User: How does a small protein grip a surface where carboxylates crowd around exposed aromatic rings and a methionine? Covering charges costs them their water, while the nonpolar groups need close-fitting cover. The target is a DUF2442 domain-containing protein from Microcoleaceae, possibly just one domain of it.

Target: MKPERIVSAKVIDDRTLIIKFTNLEIKKYDISKLLDNPMFPTLRNPGFFRNFTIEPGGYALVWNEEIDISEYEL

Starting minibinder: MALPIRIYNDPNISAKVKVMLFERFMQDRRLQLYEARQAGASGATIALLQSQLAQLRAMRRAAMQQYRQDRAANGPDDNDEEDEAEVEALLQ

In silico complex, binder last:
Amino acid sequence: MKPERIVSAKVIDDRTLIIKFTNLEIKKYDISKLLDNPMFPTLRNPGFFRNFTIEPGGYALVWNEEIDISEYEL
Amino acid sequence: MALPIRIYNDPNISAKVKVMLFERFMQDRRLQLYEARQAGASGATIALLQSQLAQLRAMRRAAMQQYRQDRAANGPDDNDEEDEAEVEALLQ
Repeated sequence: MKPERIVSAKVIDDRTLIIKFTNLEIKKYDISKLLDNPMFPTLRNPGFFRNFTIEPGGYALVWNEEIDISEYEL
Repeated sequence: MALPIRIYNDPNISAKVKVMLFERFMQDRRLQLYEARQAGASGATIALLQSQLAQLRAMRRAAMQQYRQDRAANGPDDNDEEDEAEVEALLQ
């Protein structure tokens, strides 16, 4: 079952998020697979990686206009 | 953008399949942005691709909202294999 929406997210190291969802599920997400995408290598920078927002309604983690990870992908 | 708009408006395509397709369209646009920048493309070309990515992101959000409504109304499904086949068919 896919989680509904993102409630909160916390960075726990340079590559890993802990994400809490509206259905009370908590997931660990490792961004290492995304780093093969040529648009995602900026996430290797820990300062950039920590500097995200949660899109209103909890639909995605957003780093900028071009880089996000949808709740569906998590 | 003709294909994404057609898919967005097609009532016969499930919200789940639309989300899967818009994720792929967005990755295609991200790759195009990367390649365009590597090739020294004009600011106008970059802005167009950025606008297309923003439009796809909005369509993905709408599909995600509908998918959540569908699950609430109909419960979870177990059609991942069929849905992936439909995605591939629509991309041909």

Advisor: This design offers its second and third helices, with arginines facing the target's acids and largely nonpolar side chains meeting its tyrosines. Every structure and binding change discussed here comes from a computational model rather than an experiment. Each step mutates the baseline, meaning the best design so far.

User: What happens with Gln65 to Leu, in the binder's helix 3?

Advisor: It is predicted to strengthen binding and enters the baseline. Glutamine both hydrogen-bonds to target Tyr59 and rests against it, while leucine keeps only the packing. Binder Arg68 also loses its salt bridge to target Glu71. Gaining despite those losses suggests that the ring suits a nonpolar neighbour.

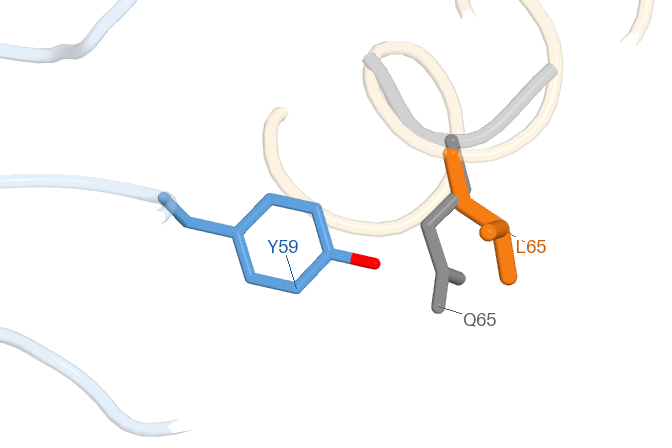
Gln65 to Leu beside target Tyr59, with the old side chain gray, the new one orange and target residues blue. These views use one predicted model apiece and draw its polar contacts as dashes; the text follows the consensus of the predictions, so the two can differ.

User: And Arg57 to Ile, on the same helix?

Advisor: That is predicted to be severely damaging. Arginine forms salt bridges with target Glu55 and Asp68, and with isoleucine the binder cannot be placed reliably. A short hydrocarbon presumably leaves those acids uncompensated.

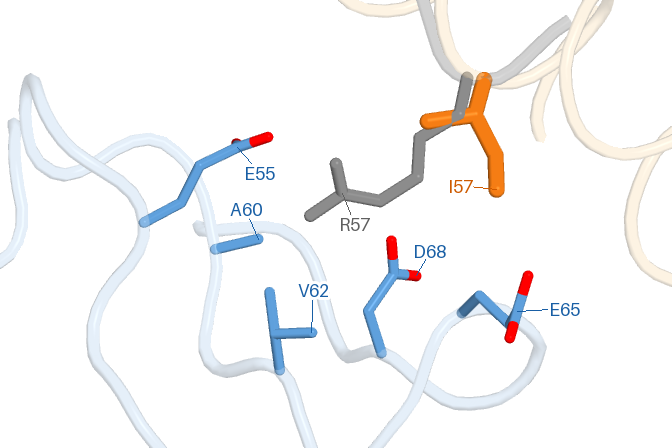
Arg57 to Ile, with target residues including Glu55 and Asp68.

User: What about Gln50 to Lys together with Arg68 to Ser?

Advisor: This helix 3 pair is predicted to be tolerated, with little change, so the baseline stays. Position 50 trades a hydrogen bond to target Glu66 for a salt bridge to Glu65. Arg68 hydrogen-bonds to the target backbone at Glu4, Gly57 and Gly58, whereas serine only grazes Pro3 and Arg5. A gain may offset a loss, or neither may matter much.

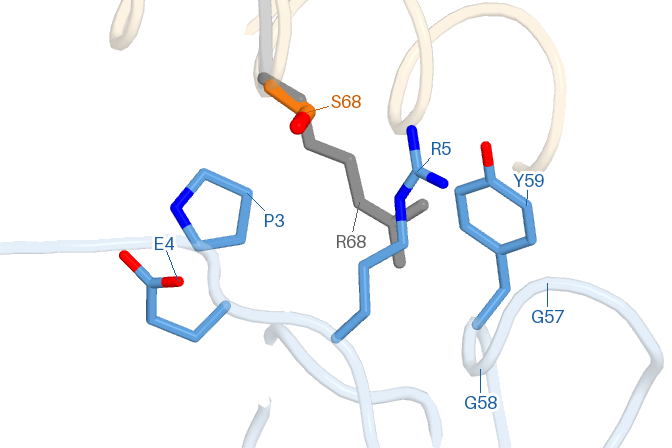
Arg68 to Ser near target Pro3, Glu4, Arg5, Gly57, Gly58 and Tyr59.

User: How does Leu53 to Ile fare?

Advisor: It is a far poorer predicted binder. Leucine, in helix 3, lies against target Glu66, and its isomer yields no dependable complex. Branching closer to the backbone may spoil the fit or the helix, though the contacts don't explain so large an effect.

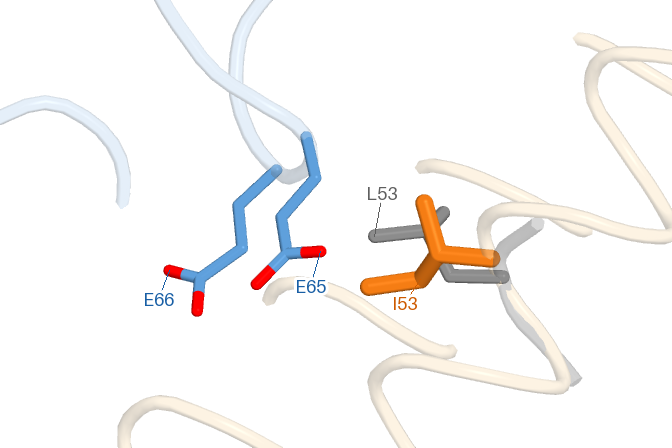
Leu53 to Ile beside target Glu65 and Glu66.

User: What does Arg71 to Met do?

Advisor: It underperforms in silico. This helix 3 position still touches target Lys2 but loses the hydrogen bond to its backbone, which methionine's side chain cannot donate. Binder Arg68 regains the salt bridge to target Glu71 while releasing Gly57. The lost backbone bonds may account for the decline.

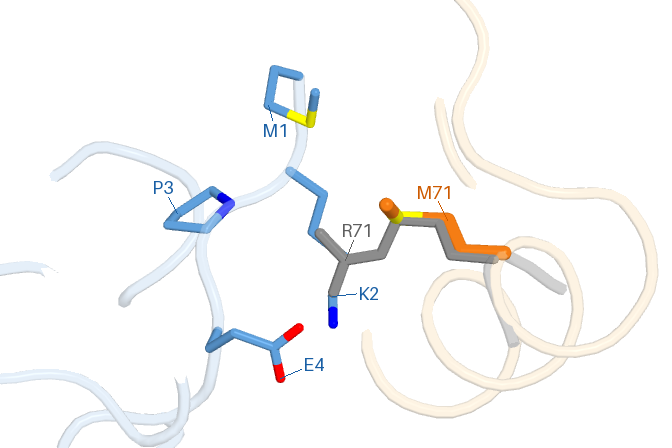
Arg71 to Met near target Met1 through Glu4.

User: And Arg30 to Pro, in helix 2?

Advisor: It is predicted to weaken binding greatly, leaving no trustworthy arrangement. Arginine lies across target Met39 and Phe40, hydrogen-bonds to the Glu66 backbone and pairs with Asp68. Proline lacks that reach and charge, and probably distorts the helix too.

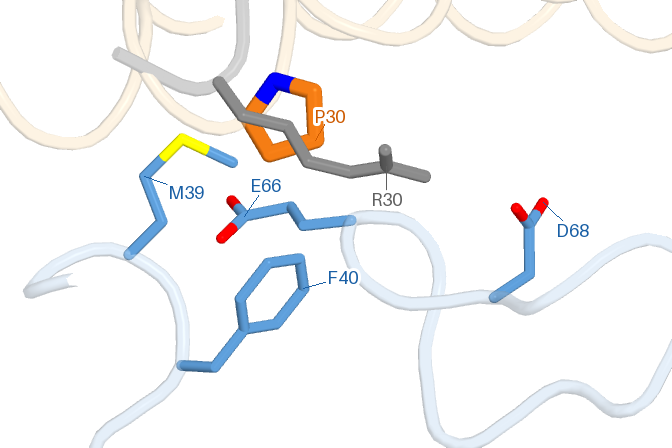
Arg30 to Pro with target Met39, Phe40, Glu66 and Asp68.

User: Suppose the step is Glu23 to Tyr plus Met64 to Tyr?

Advisor: The result is far inferior by the score, and its placement is uncertain. In the baseline, Glu23 on helix 2 hydrogen-bonds to target Ser70 and touches Glu73, while Met64 on helix 3 nestles against target Tyr59, Ser70 and Glu71. The rings might crowd this patch, but this step cannot separate their effects.

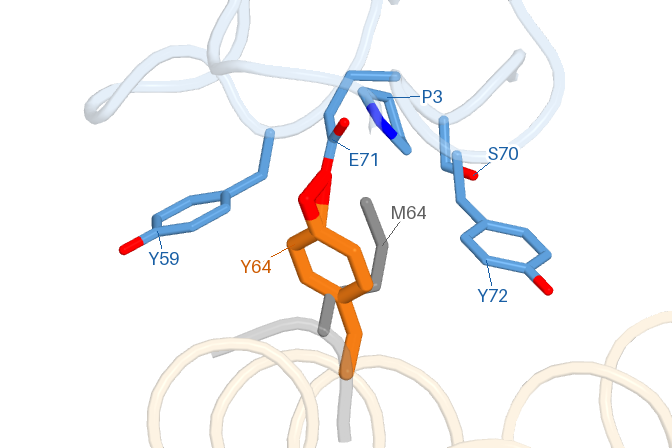
Met64 to Tyr among target Pro3, Tyr59, Ser70, Glu71 and Tyr72.

User: What about Glu23 to Tyr alone?

Advisor: It too is predicted to be severely damaging, again without a credible complex. This mutation suffices for a large loss, so Tyr64 remains unjudged. The ring may be too bulky to reproduce glutamate's bond to target Ser70.

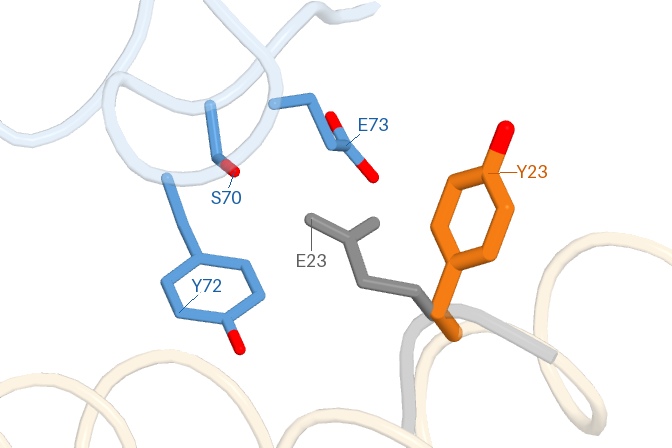
Glu23 to Tyr beside target Ser70, Tyr72 and Glu73.

User: And Glu23 to Leu?

Advisor: That is a poorer predicted binder, though less drastically so. Leucine contacts target Tyr72 and Glu73 and removes a close pairing of negative charges, but gives up the Ser70 hydrogen bond. Binder Met64 shifts from target Tyr59 and Ser70 to Tyr72, and binder Arg68 releases target Gly57. Glutamate's bond seems worth the repulsion.

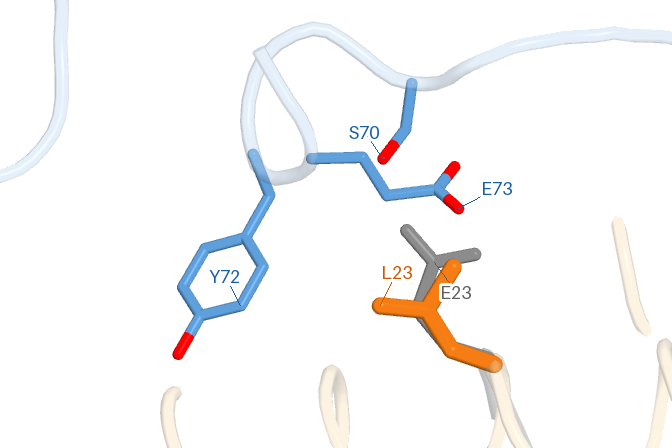
Glu23 to Leu with target Ser70, Tyr72 and Glu73.

User: How about Leu53 to Tyr?

Advisor: It underperforms by a wide margin in silico. Leucine's contact with target Glu66 gives way to an unresolved binding mode, perhaps because the space cannot take a rigid aromatic ring.

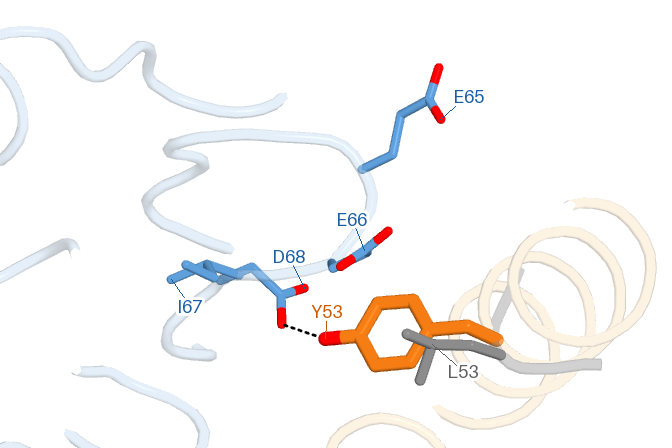
Leu53 to Tyr near target Glu65 through Asp68.

User: What comes of Arg61 to Phe with Gly75 to Ala?

Advisor: Together they are predicted to weaken binding. Position 61, in helix 3, leans on target Tyr59 either way, and loop position 75 makes no lasting contact in either form. Binder Lys16 gains target Tyr72, while binder Arg68 swaps its bonds to target Gly57 and Gly58 for a Glu71 salt bridge. Either less positive charge or a less flexible loop could be responsible.

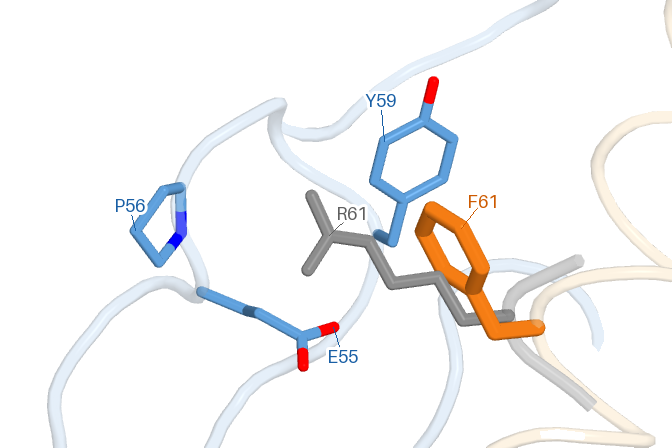
Arg61 to Phe beside target Glu55, Pro56 and Tyr59.

User: And Pro76 to Val, in that loop?

Advisor: It is about level by the score and is not carried forward. Proline's contact with target Met1 disappears, as does binder Arg68's packing against target Glu4. These contacts appear to contribute little.

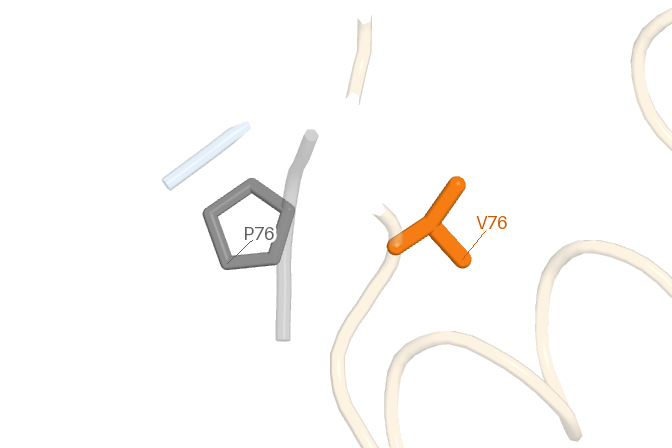
Pro76 to Val, with the old binder laid onto the new pose and no target residue near enough to draw.

User: What does Glu23 to Gly give?

Advisor: A much poorer predicted binder, with no well-defined placement. Glycine has no side chain to reach target Ser70 or Glu73, and it may also loosen helix 2.

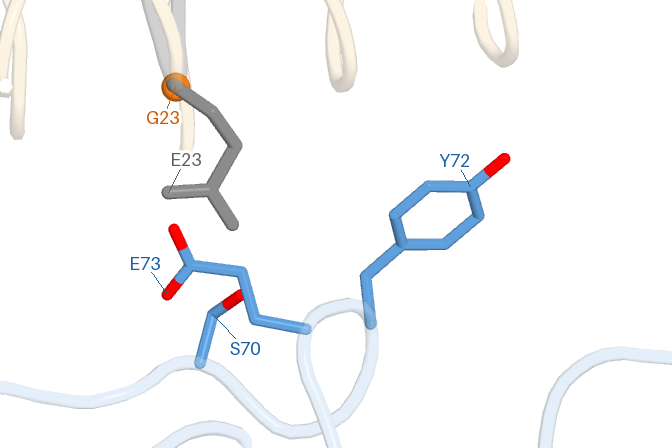
Glu23 to Gly near target Ser70, Tyr72 and Glu73.

User: And Glu23 to Asp combined with Leu33 to Gly?

Advisor: This helix 2 pair is predicted to be highly damaging, and no reliable complex emerges. Aspartate keeps the charge but may fall short of target Ser70, while glycine removes leucine's packing against target Met39 and Glu66. Neither can be blamed individually.

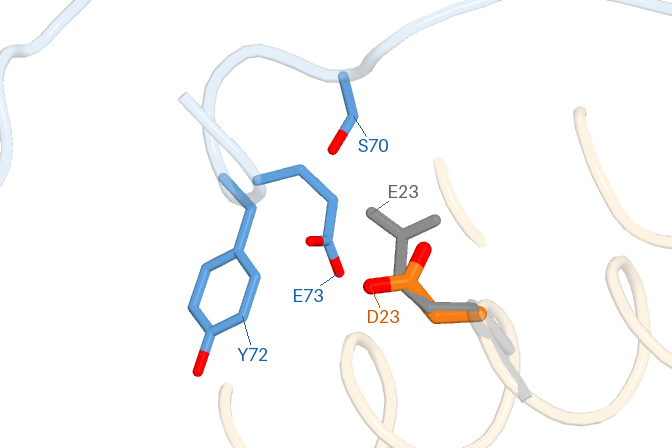
Glu23 to Asp, with the variant laid onto the earlier design's pose beside target Ser70, Tyr72 and Glu73.

User: What about Gln27 to His with Met64 to Lys?

Advisor: It is far inferior by the score. Gln27, in helix 2, rests on target Phe40, whereas histidine just brushes Met39. Lys64 adds hydrogen bonds to target Ser70 and the Tyr59 backbone, plus a salt bridge to Glu71. Among other shifts, binder Val19, Arg30 and Arg57 lose their links to target Tyr72, Met39 and Glu55, respectively. The new polar bonds may not repay those losses and the cost of stripping water from lysine.

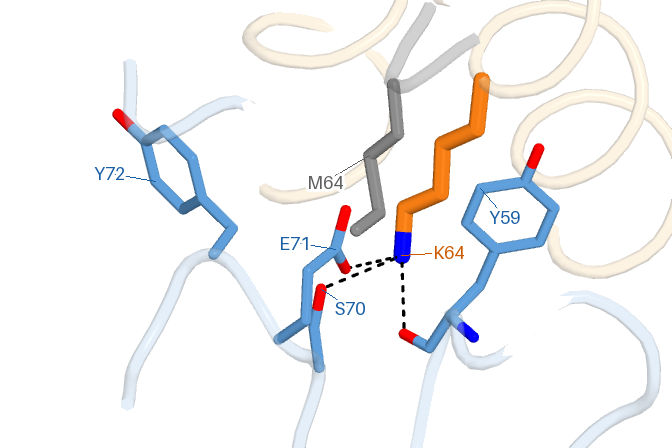
Met64 to Lys among target Tyr59, Ser70, Glu71 and Tyr72.

User: How do Arg37 to Glu and Arg71 to Asn fare together?

Advisor: They are predicted to weaken binding sharply, leaving the binder's position in doubt. Arg37, in helix 2, forms a salt bridge with target Glu66, so reversing its charge probably brings repulsion. Asparagine may also be too short to reach the backbone of target Lys2. Each mutation's share is unknown.

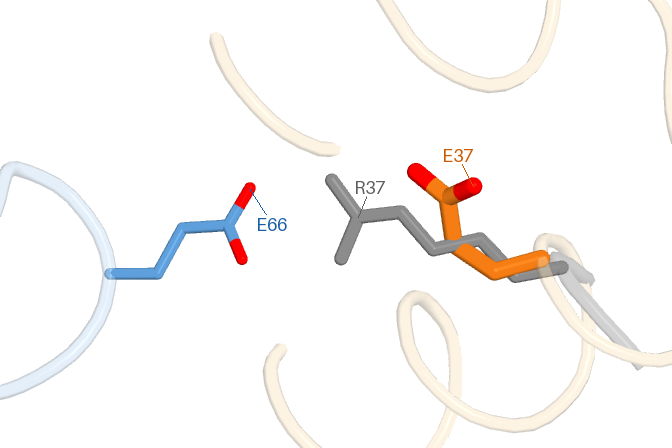
Arg37 to Glu, with the variant laid onto the earlier design's pose near target Glu66.

User: And Arg57 to His?

Advisor: It underperforms heavily in silico, with no convincing bound structure. Histidine is polar, but like isoleucine it is shorter than arginine, and it is mostly uncharged. It probably cannot bridge target Glu55 and Asp68.

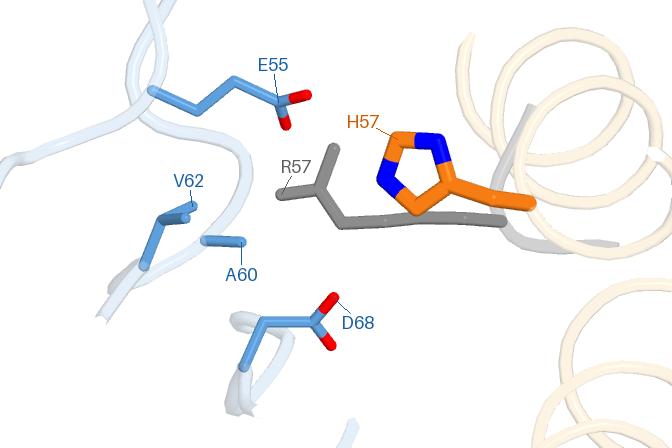
Arg57 to His with target Glu55, Ala60, Val62 and Asp68.

User: What happens with Leu53 to Met?

Advisor: This is a far poorer predicted binder, although methionine still meets target Glu66. Binder Arg57 stops packing against target Asp68, and binder Arg68 loses its hold on target Glu4. Alongside the isoleucine and tyrosine results, this suggests that leucine's particular shape matters.

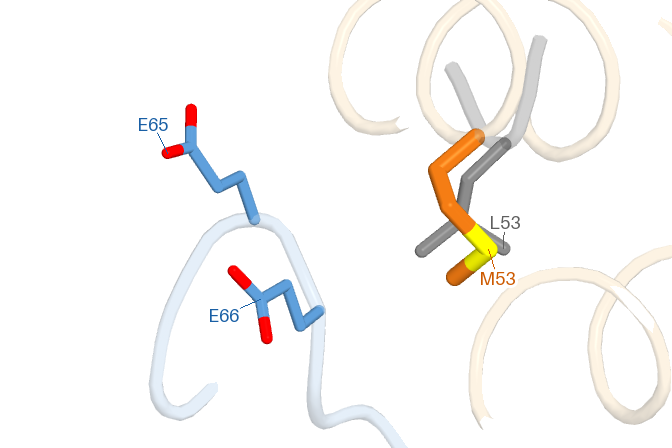
Leu53 to Met beside target Glu65 and Glu66.

User: And Gln27 to Leu with Met64 to Leu?

Advisor: The pair is predicted to be advantageous and joins the baseline. Leu27 keeps the contact with target Phe40 and adds Met39, plausibly covering that nonpolar patch better than an amide does. Leu64 retains target Tyr59 and Glu71 but leaves Ser70. Binder Arg68 recovers its salt bridge to target Glu71 and no longer packs against Glu4. Histidine and lysine fare badly at the same positions, so hydrocarbon seems preferred, though neither leucine can be credited alone.

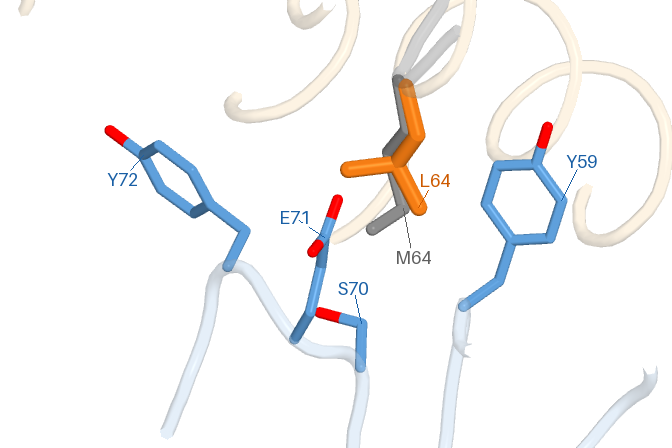
Met64 to Leu among target Tyr59, Ser70, Glu71 and Tyr72.

User: Which design comes out best overall?

Advisor: The one carrying Gln27 to Leu, Met64 to Leu and Gln65 to Leu. It is a far better predicted binder than the start, and its interface is modelled with confidence.

Final sequence: MALPIRIYNDPNISAKVKVMLFERFMLDRRLQLYEARQAGASGATIALLQSQLAQLRAMRRAALLQYRQDRAANGPDDNDEEDEAEVEALLQ

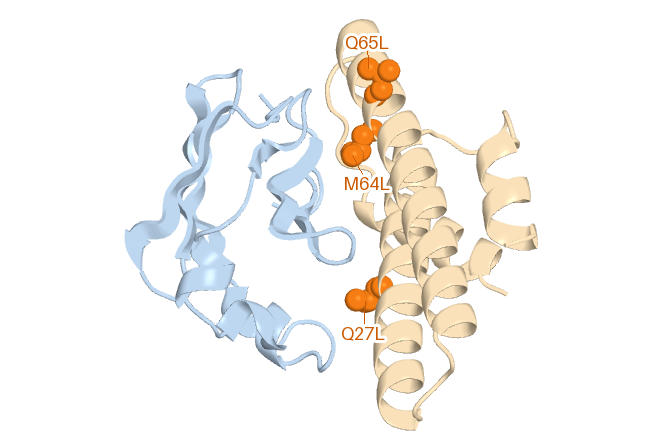
The whole final complex, with the target pale blue, the binder pale orange and side chains that differ from the start as orange spheres.

User: So what does this target want from a binder?

Advisor: The predictions favor long, positive side chains facing its acids: binder Arg57 between target Glu55 and Asp68, binder Arg30 and Arg60 at target Asp68, and binder Arg37 at target Glu66. The evidence is clearest for Arg57. Arg30 is replaced only by proline, Arg37 only within a pair, and Arg60 never.

They also favor leucines on the nonpolar patches, with binder position 27 over target Met39 and Phe40, and binder positions 64 and 65 against target Tyr59. Binder Val19, Met20 and Tyr67 cover target Tyr72, though no step tests them. Binder positions 53 and 23 look especially selective: the first prefers leucine even to similar side chains, and the second prefers a glutamate that reaches target Ser70 despite a nearby like charge.

The predictions argue against shortening or reversing the central arginines, putting glycine or proline into the contact helices, and adding polar bonds at the expense of existing packing.